The target was a DUF2950 domain-containing protein from Paraburkholderia.

Target sequence: MMGQDASPDDAYHGYHYRILSAQGPHAPGGARSYVQQDMLTEGFALIAWPADYGKTGLTTFIVNQDGQLYQKNLGRQTARVAESIRSFDPDSSWQNVVP

Starting nanobody sequence: QVQLVESGGGLVQAGGSLRLSCAVSGRTSDILILGWFRQAPGKEREFVAGIEVATDTIYVADSAKGRFTISRDNAKNSVYLQMDSLKPEDTALYYCAALLLFRAPRTGVVVLAFYWGQGTQVTVSS

Predicted structure:
């Protein structure tokens, strides 16, 4: 069954995830909101991070709707740092991941 | 991995309707988001509609709002796009897409990846 194990509030394969509603200056097309009239009409992105840093993973991911994927190890404060990330903004500290 | 096979495209007059279908197979339990994108000649691919599968939260592009409805049938592993009140500017190649989060079986490494179908052509005549 499609997506039966997925949950935005519970760990999924040891990871949490959240939809991002904006992109930053380092994204293609520069900084912009994906939201218009409270809807994600201009795009979307996603962040995924380990539910238990060090045990379920080390690497945090961001991806946009075009499949541009980046990764970064946010360290022991991963959950706090990931919760503060509100946009898809892959600056030079993020590593591009080719599928 | 996942396979996505679109169907239901075709030629339709402006004001008409089409229903696109996408059959999804493979690692379907790993899917976070299922959706539809489109690409017109000479334009960038754009988001049309999507479903976050854990919550059934629906996201719809402004260009499709009020005209297109996304739905899914879990028993058939399928996602649908009902397109009503079609306009010539809706002419595009429509792609089914899935965003997956899974652990690679050989390495245990977590993978986040988009998978795309081959697309189905929708042509809306004046």
């Amino acid at each position: 069954m499609m997506g039966q194990d997925a949950s935005p509030d519970d760990a999924y394969h040891g990871y949490h995830y959240r939809i991002l509603s904006a992109q930053g200056p380092h994204a293609p097309g520069g900084a912009r909101s994906y939201v218009q009239q409270d809807m994600l009409t201009e795009g979307f992105a996603l962040i995924a991070w380990p539910a238990d840093y060090g045990k379920t993973g080390l690497t945090t991911f961001i991806v946009n709707q075009d499949g541009q994927l980046y990764q970064k190890n946010l360290g022991r404060q991963t959950a706090r740092v990931a919760e503060s990330i509100r946009s898809f903004d892959p600056d030079s500290s993020w590593q591009n991941v080719v599928p | 991995q996942v396979q996505l096979v679109e169907s239901g495209g075709g030629l339709v007059q402006a004001g008409g309707s089409l229903r696109l279908s996408c059959a999804v197979s493979g690692r379907t339990s790993d899917i976070l988001i299922l959706g539809w994108f489109r690409q017109a000649p000479g334009k960038e691919r754009e988001f049309v509609a999507g479903i976050e599968v854990a919550t059934d939260t629906i996201y719809v592009a402004d260009s499709a709002k009020g005209r297109f409805t996304i739905s899914r049938d879990n028993a058939k592993n399928s996602v649908y796009l009902q397109m009503d009140s079609l306009k010539p500017e809706d002419t595009a190649l429509y792609y089914c897409a899935a965003l997956l989060l899974f652990r690679a079986p050989r390495t245990g490494v977590v993978v986040l990846a988009f998978y795309w179908g081959q697309g189905t052509q929708v042509t809306v005549s004046s």

All structures and binding outcomes here were computed predictions, not measurements.

## Candidate 1: S29->A + Y59->F + F102->L

Binder S29 in CDR1 hydrogen-bonded through its backbone to target Y12, Y59 in CDR2 lay against target I19 and L40, and F102 in CDR3 grazed target H13. With these changes, the complex was predicted to be about as stable as before, and the starting design remained the running best.

A29 and F59 kept the old contacts, L102 made no lasting one, and binder D30 settled against target H13. Neither lost hydroxyl appeared essential.

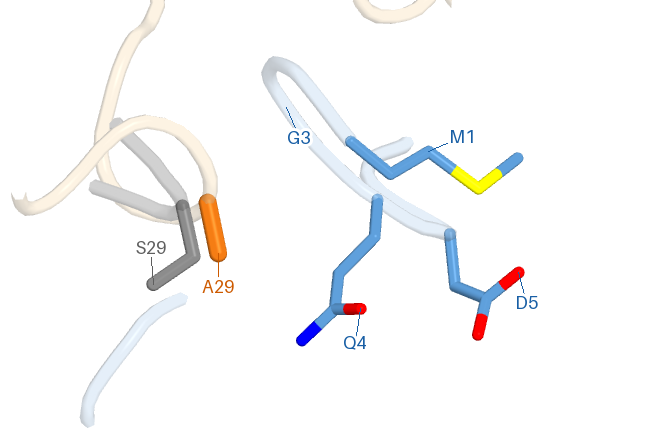
S29->A is shown near target M1, G3, Q4 and D5, with the old side chain gray, the new one orange and target residues blue. These views use one predicted model apiece and draw its polar contacts as dashes; the discussion ignores those that don't recur across predictions.

## Candidate 2: L34->V

Binder L34 in CDR1 rested on target M2. The change was judged neutral for predicted binding and was not kept.

The shorter valine hardly reached M2, but binder I31 moved against it, and binder T28 and N77 hydrogen-bonded to the nearby target backbone. This end of the target seemed adaptable.

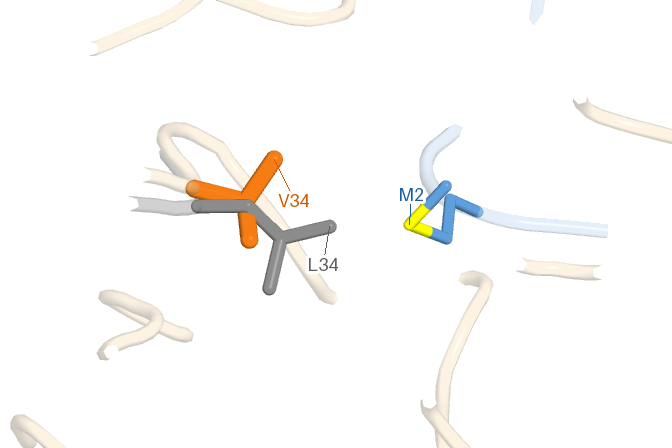
L34->V is shown beside target M2.

## Candidate 3: S29->R + L99->K + R103->S

Binder S29 made its backbone bond to target Y12. In CDR3, L99 touched target V63, and R103 hydrogen-bonded to the backbone of target H13 and T56. For this variant, predicted binding strength shrank sharply.

No reliable bound arrangement emerged. A charge beside nonpolar V63 and the loss of arginine's hydrogen bonds were both plausible costs, but neither was isolated.

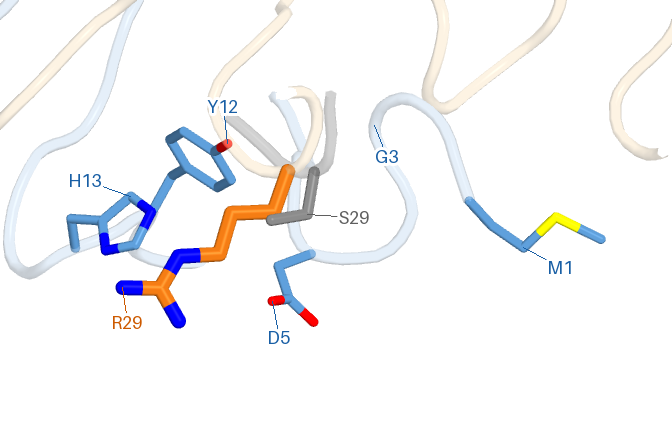
S29->R is overlaid on the earlier design's pose, with target M1, G3, D5, Y12 and H13.

## Candidate 4: S29->L + D30->W + L32->V

In CDR1, the backbones of S29 and D30 hydrogen-bonded to target Y12, D30 also bonded to target H13, and L32 leaned on target Y12 and Y17. Here the changes lowered predicted binding.

W30 lay against Y12 and H13 and kept the H13 bond, while V32 retained its partners. Binder I31 gained a backbone bond to Y12, but L29 disengaged, and binder V24 and T28 lost their hold on the target's N-terminus. The loop may have shifted to accommodate the added bulk.

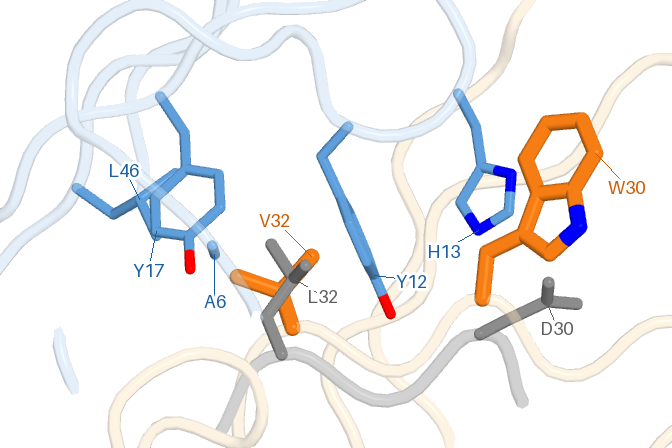
D30->W + L32->V is shown with target A6, Y12, H13, Y17 and L46.

## Candidate 5: Y59->I

Binder Y59 covered target I19 and L40. With isoleucine there, the complex was predicted to be more stable, and this candidate became the running best.

I59 kept only the L40 contact, while binder E52 reached target I19 and binder L32 reached target L46. A compact aliphatic side chain probably let neighboring residues sit closer to this nonpolar patch than the ring had.

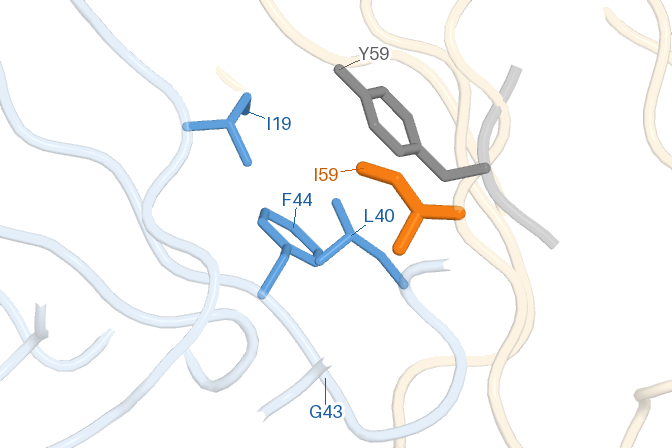
Y59->I is shown with target I19, L40, G43 and F44.

## Candidate 6: L112->F

Binder L112 in CDR3 nestled among the target strand residues L46, V63 and L69. The change was predicted to destabilize binding and was dropped.

F112 kept those partners and also touched target A48 and F61. Binder I33 displaced L32 as a partner of target L46, and binder F37 met target F44. Despite its wider reach, the ring may have crowded a site that leucine already fitted.

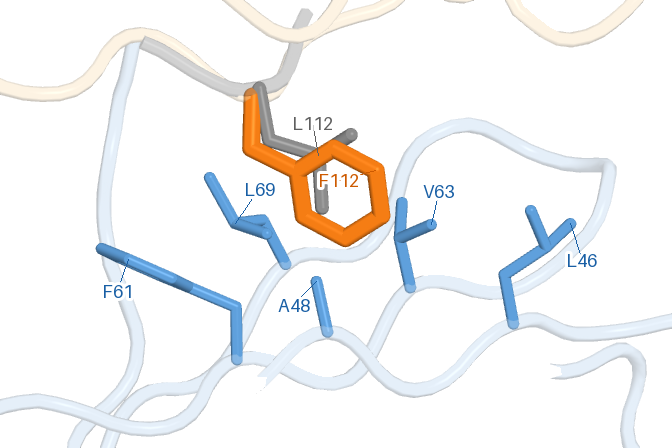
L112->F is shown among target L46, A48, F61, V63 and L69.

## Candidate 7: T57->S + V110->A

Binder T57 in CDR2 had no persistent target contact, while V110 in CDR3 pressed on target Y15 and F61. Predicted binding strength grew, and both changes joined I59 in the running best.

S57 stayed uninvolved, and A110 touched only Y15. Binder L101 gained target Y15 and binder F114 regained target V63, though binder E52 left target I19. Alanine possibly let CDR3 settle closer, but its effect was not separated from that of S57.

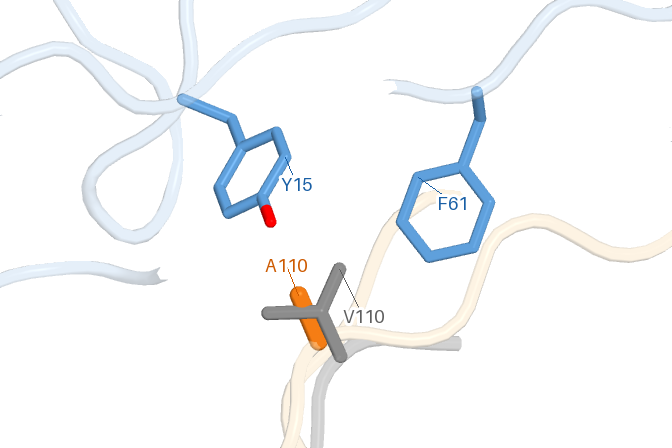
V110->A is shown with target Y15 and F61.

## Candidate 8: I33->Y + E52->I + L101->D

Binder I33 in CDR1 touched target F44, E52 in CDR2 rested on and hydrogen-bonded to target Y17, and L101 in CDR3 lay against target Y12 and Y15. Together the changes greatly lowered predicted binding.

The binder could not be placed with confidence. Isoleucine could not supply glutamate's hydrogen bond, aspartate brought charge to an aromatic patch, and tyrosine added bulk, so any of them could have contributed.

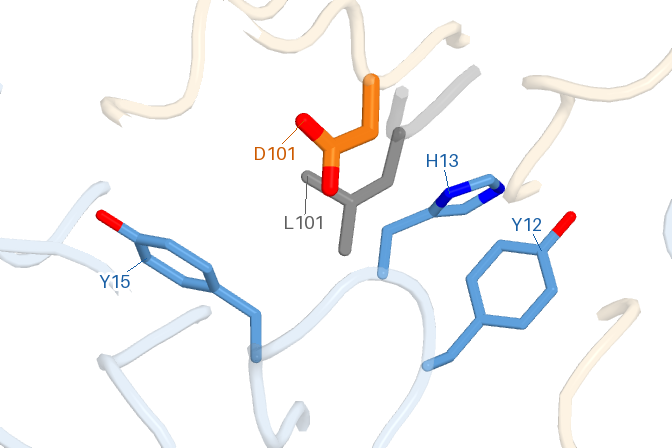
L101->D is shown with target Y12, H13 and Y15.

## Candidate 9: L34->S + V109->I

Binder L34 touched target M2, whereas V109 in CDR3 had no regular partner. With both changes, the modelled complex was about as stable as the running best, which was retained.

Neither new residue engaged the target steadily. As with valine at position 34, giving up the M2 contact appeared to cost little.

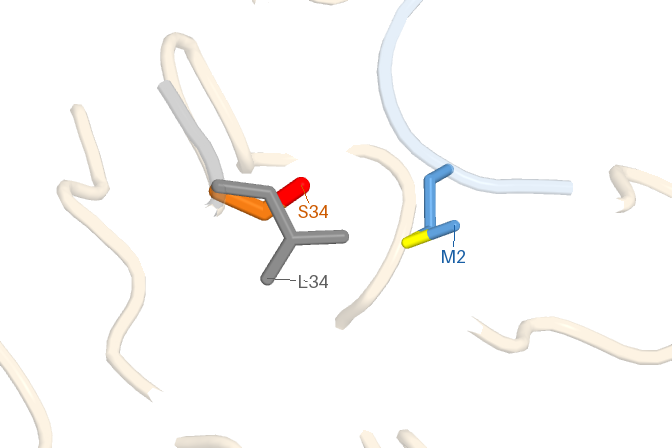
L34->S is shown beside target M2.

## Candidate 10: S29->M

Binder S29 hydrogen-bonded to target Y12 through its main chain. The computed verdict was neutral for binding, and methionine was not adopted.

M29 made the same bond, probably because a backbone interaction asked little of the side chain.

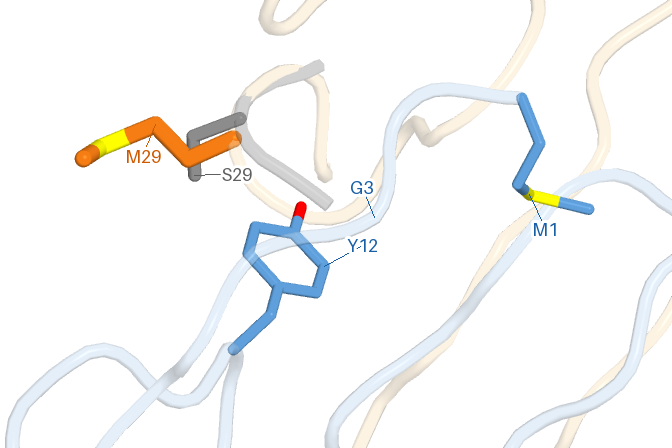
S29->M is shown with target M1, G3 and Y12.

## Candidate 11: T55->V + F102->V + A110->R

Binder T55 in CDR2 had no stable contact in the running best, F102 brushed target H13, and A110 sat against target Y15. For this variant, expected binding strength fell steeply.

No dependable pose was available to explain the loss. A long, charged arginine might not have fitted where alanine and valine had, although the other changes could not be excluded.

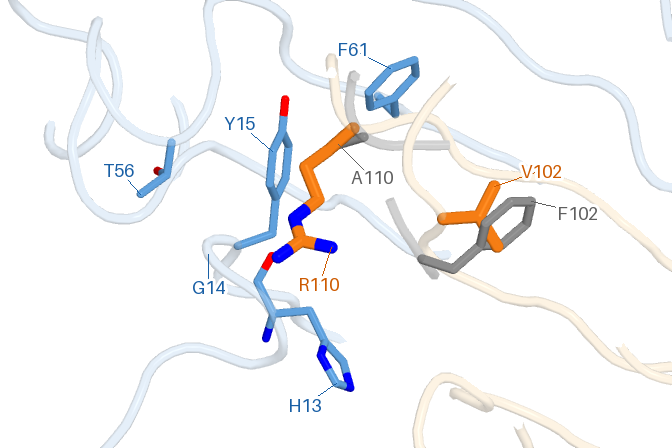
A110->R + F102->V is shown with target H13, G14, Y15, T56 and F61.

## Candidate 12: T28->F

Binder T28 in CDR1 lay on target M2 and shared a backbone-to-backbone hydrogen bond with target G3. Here the change kept predicted binding steady and was not carried forward.

F28 lost both interactions, while binder framework residues D62 and K65 met target T41 and M39, respectively. Either the N-terminal contacts mattered little or the framework compensated.

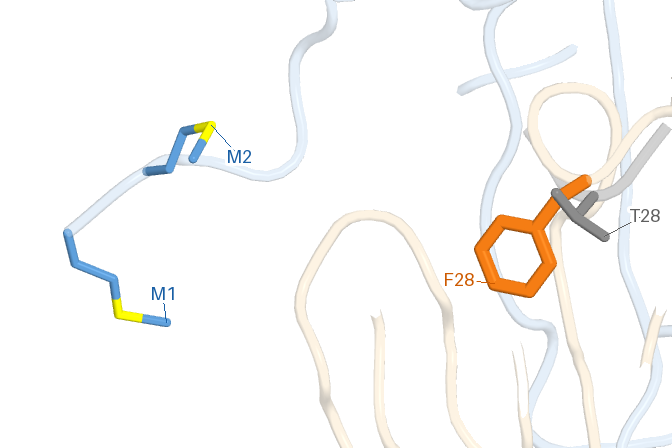
T28->F is shown with target M1 and M2.

## Candidate 13: R103->Y + F114->L

Binder R103 rested against target H13 and bonded to the backbone of H13 and T56. F114, also in CDR3, covered target V63, Q65 and G67. With these changes, the complex was predicted to be far less stable.

The bound arrangement was uncertain. Tyrosine probably could not reproduce arginine's bridge between backbone sites, and leucine offered less surface than phenylalanine, but their separate costs were unknown.

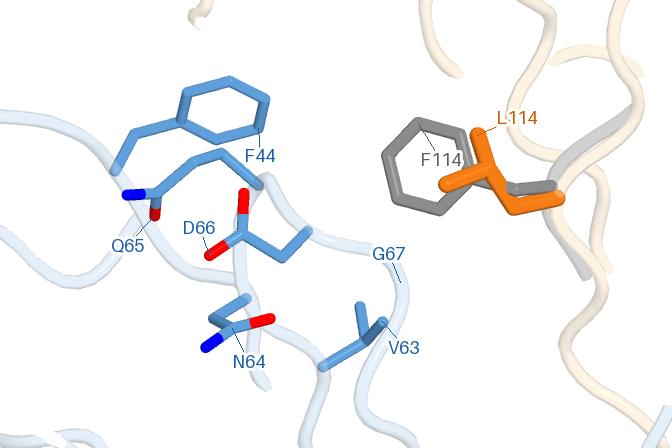
F114->L is shown with target F44, V63, N64, Q65, D66 and G67.

## Candidate 14: L101->I + R103->P

Binder L101 contacted target Y12 and Y15, and R103 bridged the target backbone at H13 and T56. The pair of changes was predicted to be strongly destabilizing for binding.

I101 kept both tyrosines and binder D30 gained packing against H13, but P103 only skimmed H13 and made neither hydrogen bond. That pointed to position 103, where proline may also have constrained the loop, though a cost from isoleucine remained possible.

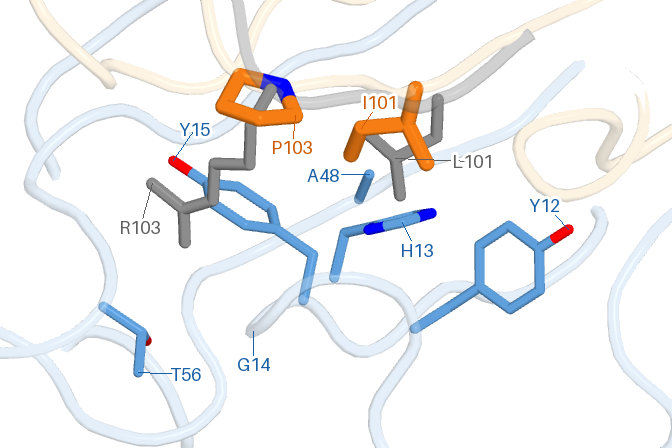
L101->I + R103->P is shown with target Y12, H13, G14, Y15, A48 and T56.

## Candidate 15: I59->N + L101->H + L112->M

Binder I59 touched target L40 and F44, L101 touched target Y12 and Y15, and L112 sat among target L46, F61, V63 and L69. Predicted binding strength dropped far below that of the running best.

No trustworthy pose resulted. Putting polar side chains on separate hydrophobic patches was a likely cause, and flexible methionine may have filled its site less well.

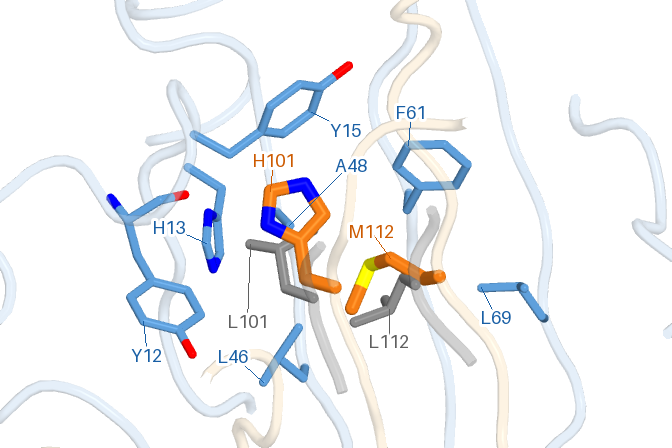
L112->M + L101->H is shown with target Y12, H13, Y15, L46, A48, F61 and L69.

## Candidate 16: I33->T

Binder I33 leaned on the ring of target F44. This change alone lowered predicted binding by a large margin.

T33 held no steady contact, and the hydrogen bond from binder E52 to target Y17 disappeared too. Isoleucine apparently both covered F44 and supported the neighboring geometry, which the smaller, more polar threonine could not do.

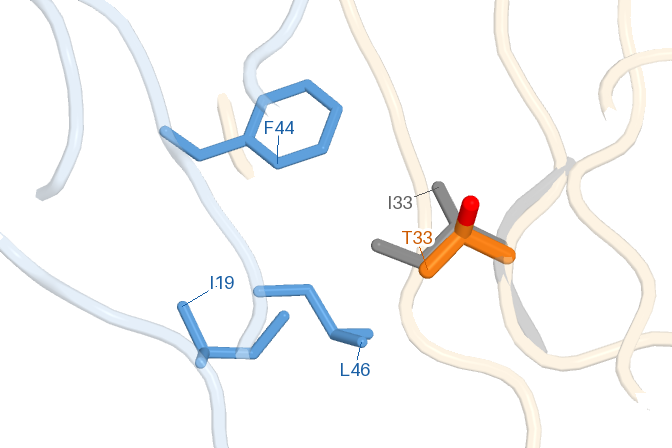
I33->T is shown with target I19, F44 and L46.

## Candidate 17: T28->Y + I58->L + L100->R

Binder T28 contacted target M2 and G3, while I58 in CDR2 and L100 in CDR3 had no consistent target partners. With these changes, the complex was predicted to be more stable, and the candidate became the running best.

Y28 gave up the old contacts and only grazed target Y12, and neither L58 nor R100 engaged the target steadily. The contacts did not explain the gain.

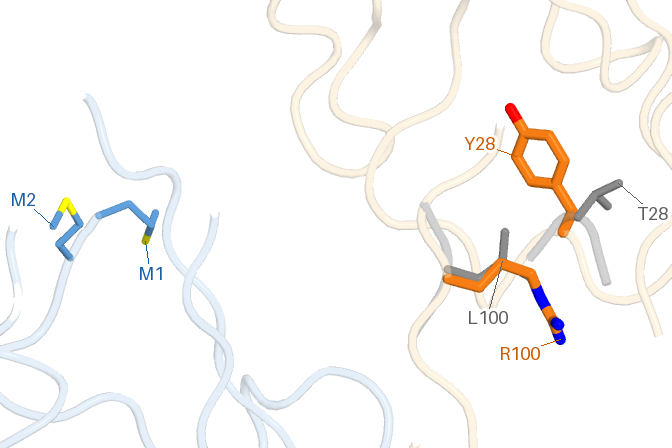
T28->Y + L100->R is shown with target M1 and M2.

## What the predictions favored

Candidate 17 was the overall best, carrying T28->Y + T57->S + I58->L + Y59->I + L100->R + V110->A. It was predicted to bind far better than the starting design, with a confidently modelled interface.

Final sequence: QVQLVESGGGLVQAGGSLRLSCAVSGRYSDILILGWFRQAPGKEREFVAGIEVATDSLIVADSAKGRFTISRDNAKNSVYLQMDSLKPEDTALYYCAALRLFRAPRTGVAVLAFYWGQGTQVTVSS

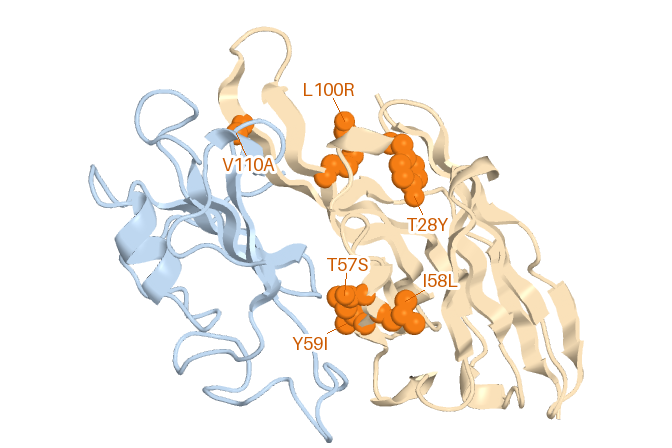
The whole final complex is shown with the target pale blue, the binder pale orange and side chains that differ from the start as orange spheres.

The predictions favored nonpolar side chains sized to the target's hydrophobic surface. Binder I33 on target F44 had the clearest individual support. Single changes also favored isoleucine over tyrosine at binder position 59, beside target L40 and F44, and leucine over phenylalanine at 112, beside target F61, V63 and L69. Combined changes suggested, less firmly, keeping binder L99 on target V63, L101 on target Y12 and Y15, a small residue at 110 and an aromatic one at 114.

The favored polar contacts ran from binder R103 to the target backbone at H13 and T56, from binder E52 to target Y17, and from the CDR1 backbone to target Y12. Binder framework residues F37, F47, D62 and K65 also met the target but were never varied, and D62 sat near the like charge of target E42.

Binder positions 28 and 34 tolerated losing their contacts with the target's N-terminus, and position 29 accepted alanine or methionine. The predictions argued against polar or charged replacements at binder positions 33, 59, 99 and 101, added bulk at 110 or 112, and removal of R103, although among these only the penalties at 33 and 112 were isolated by single changes.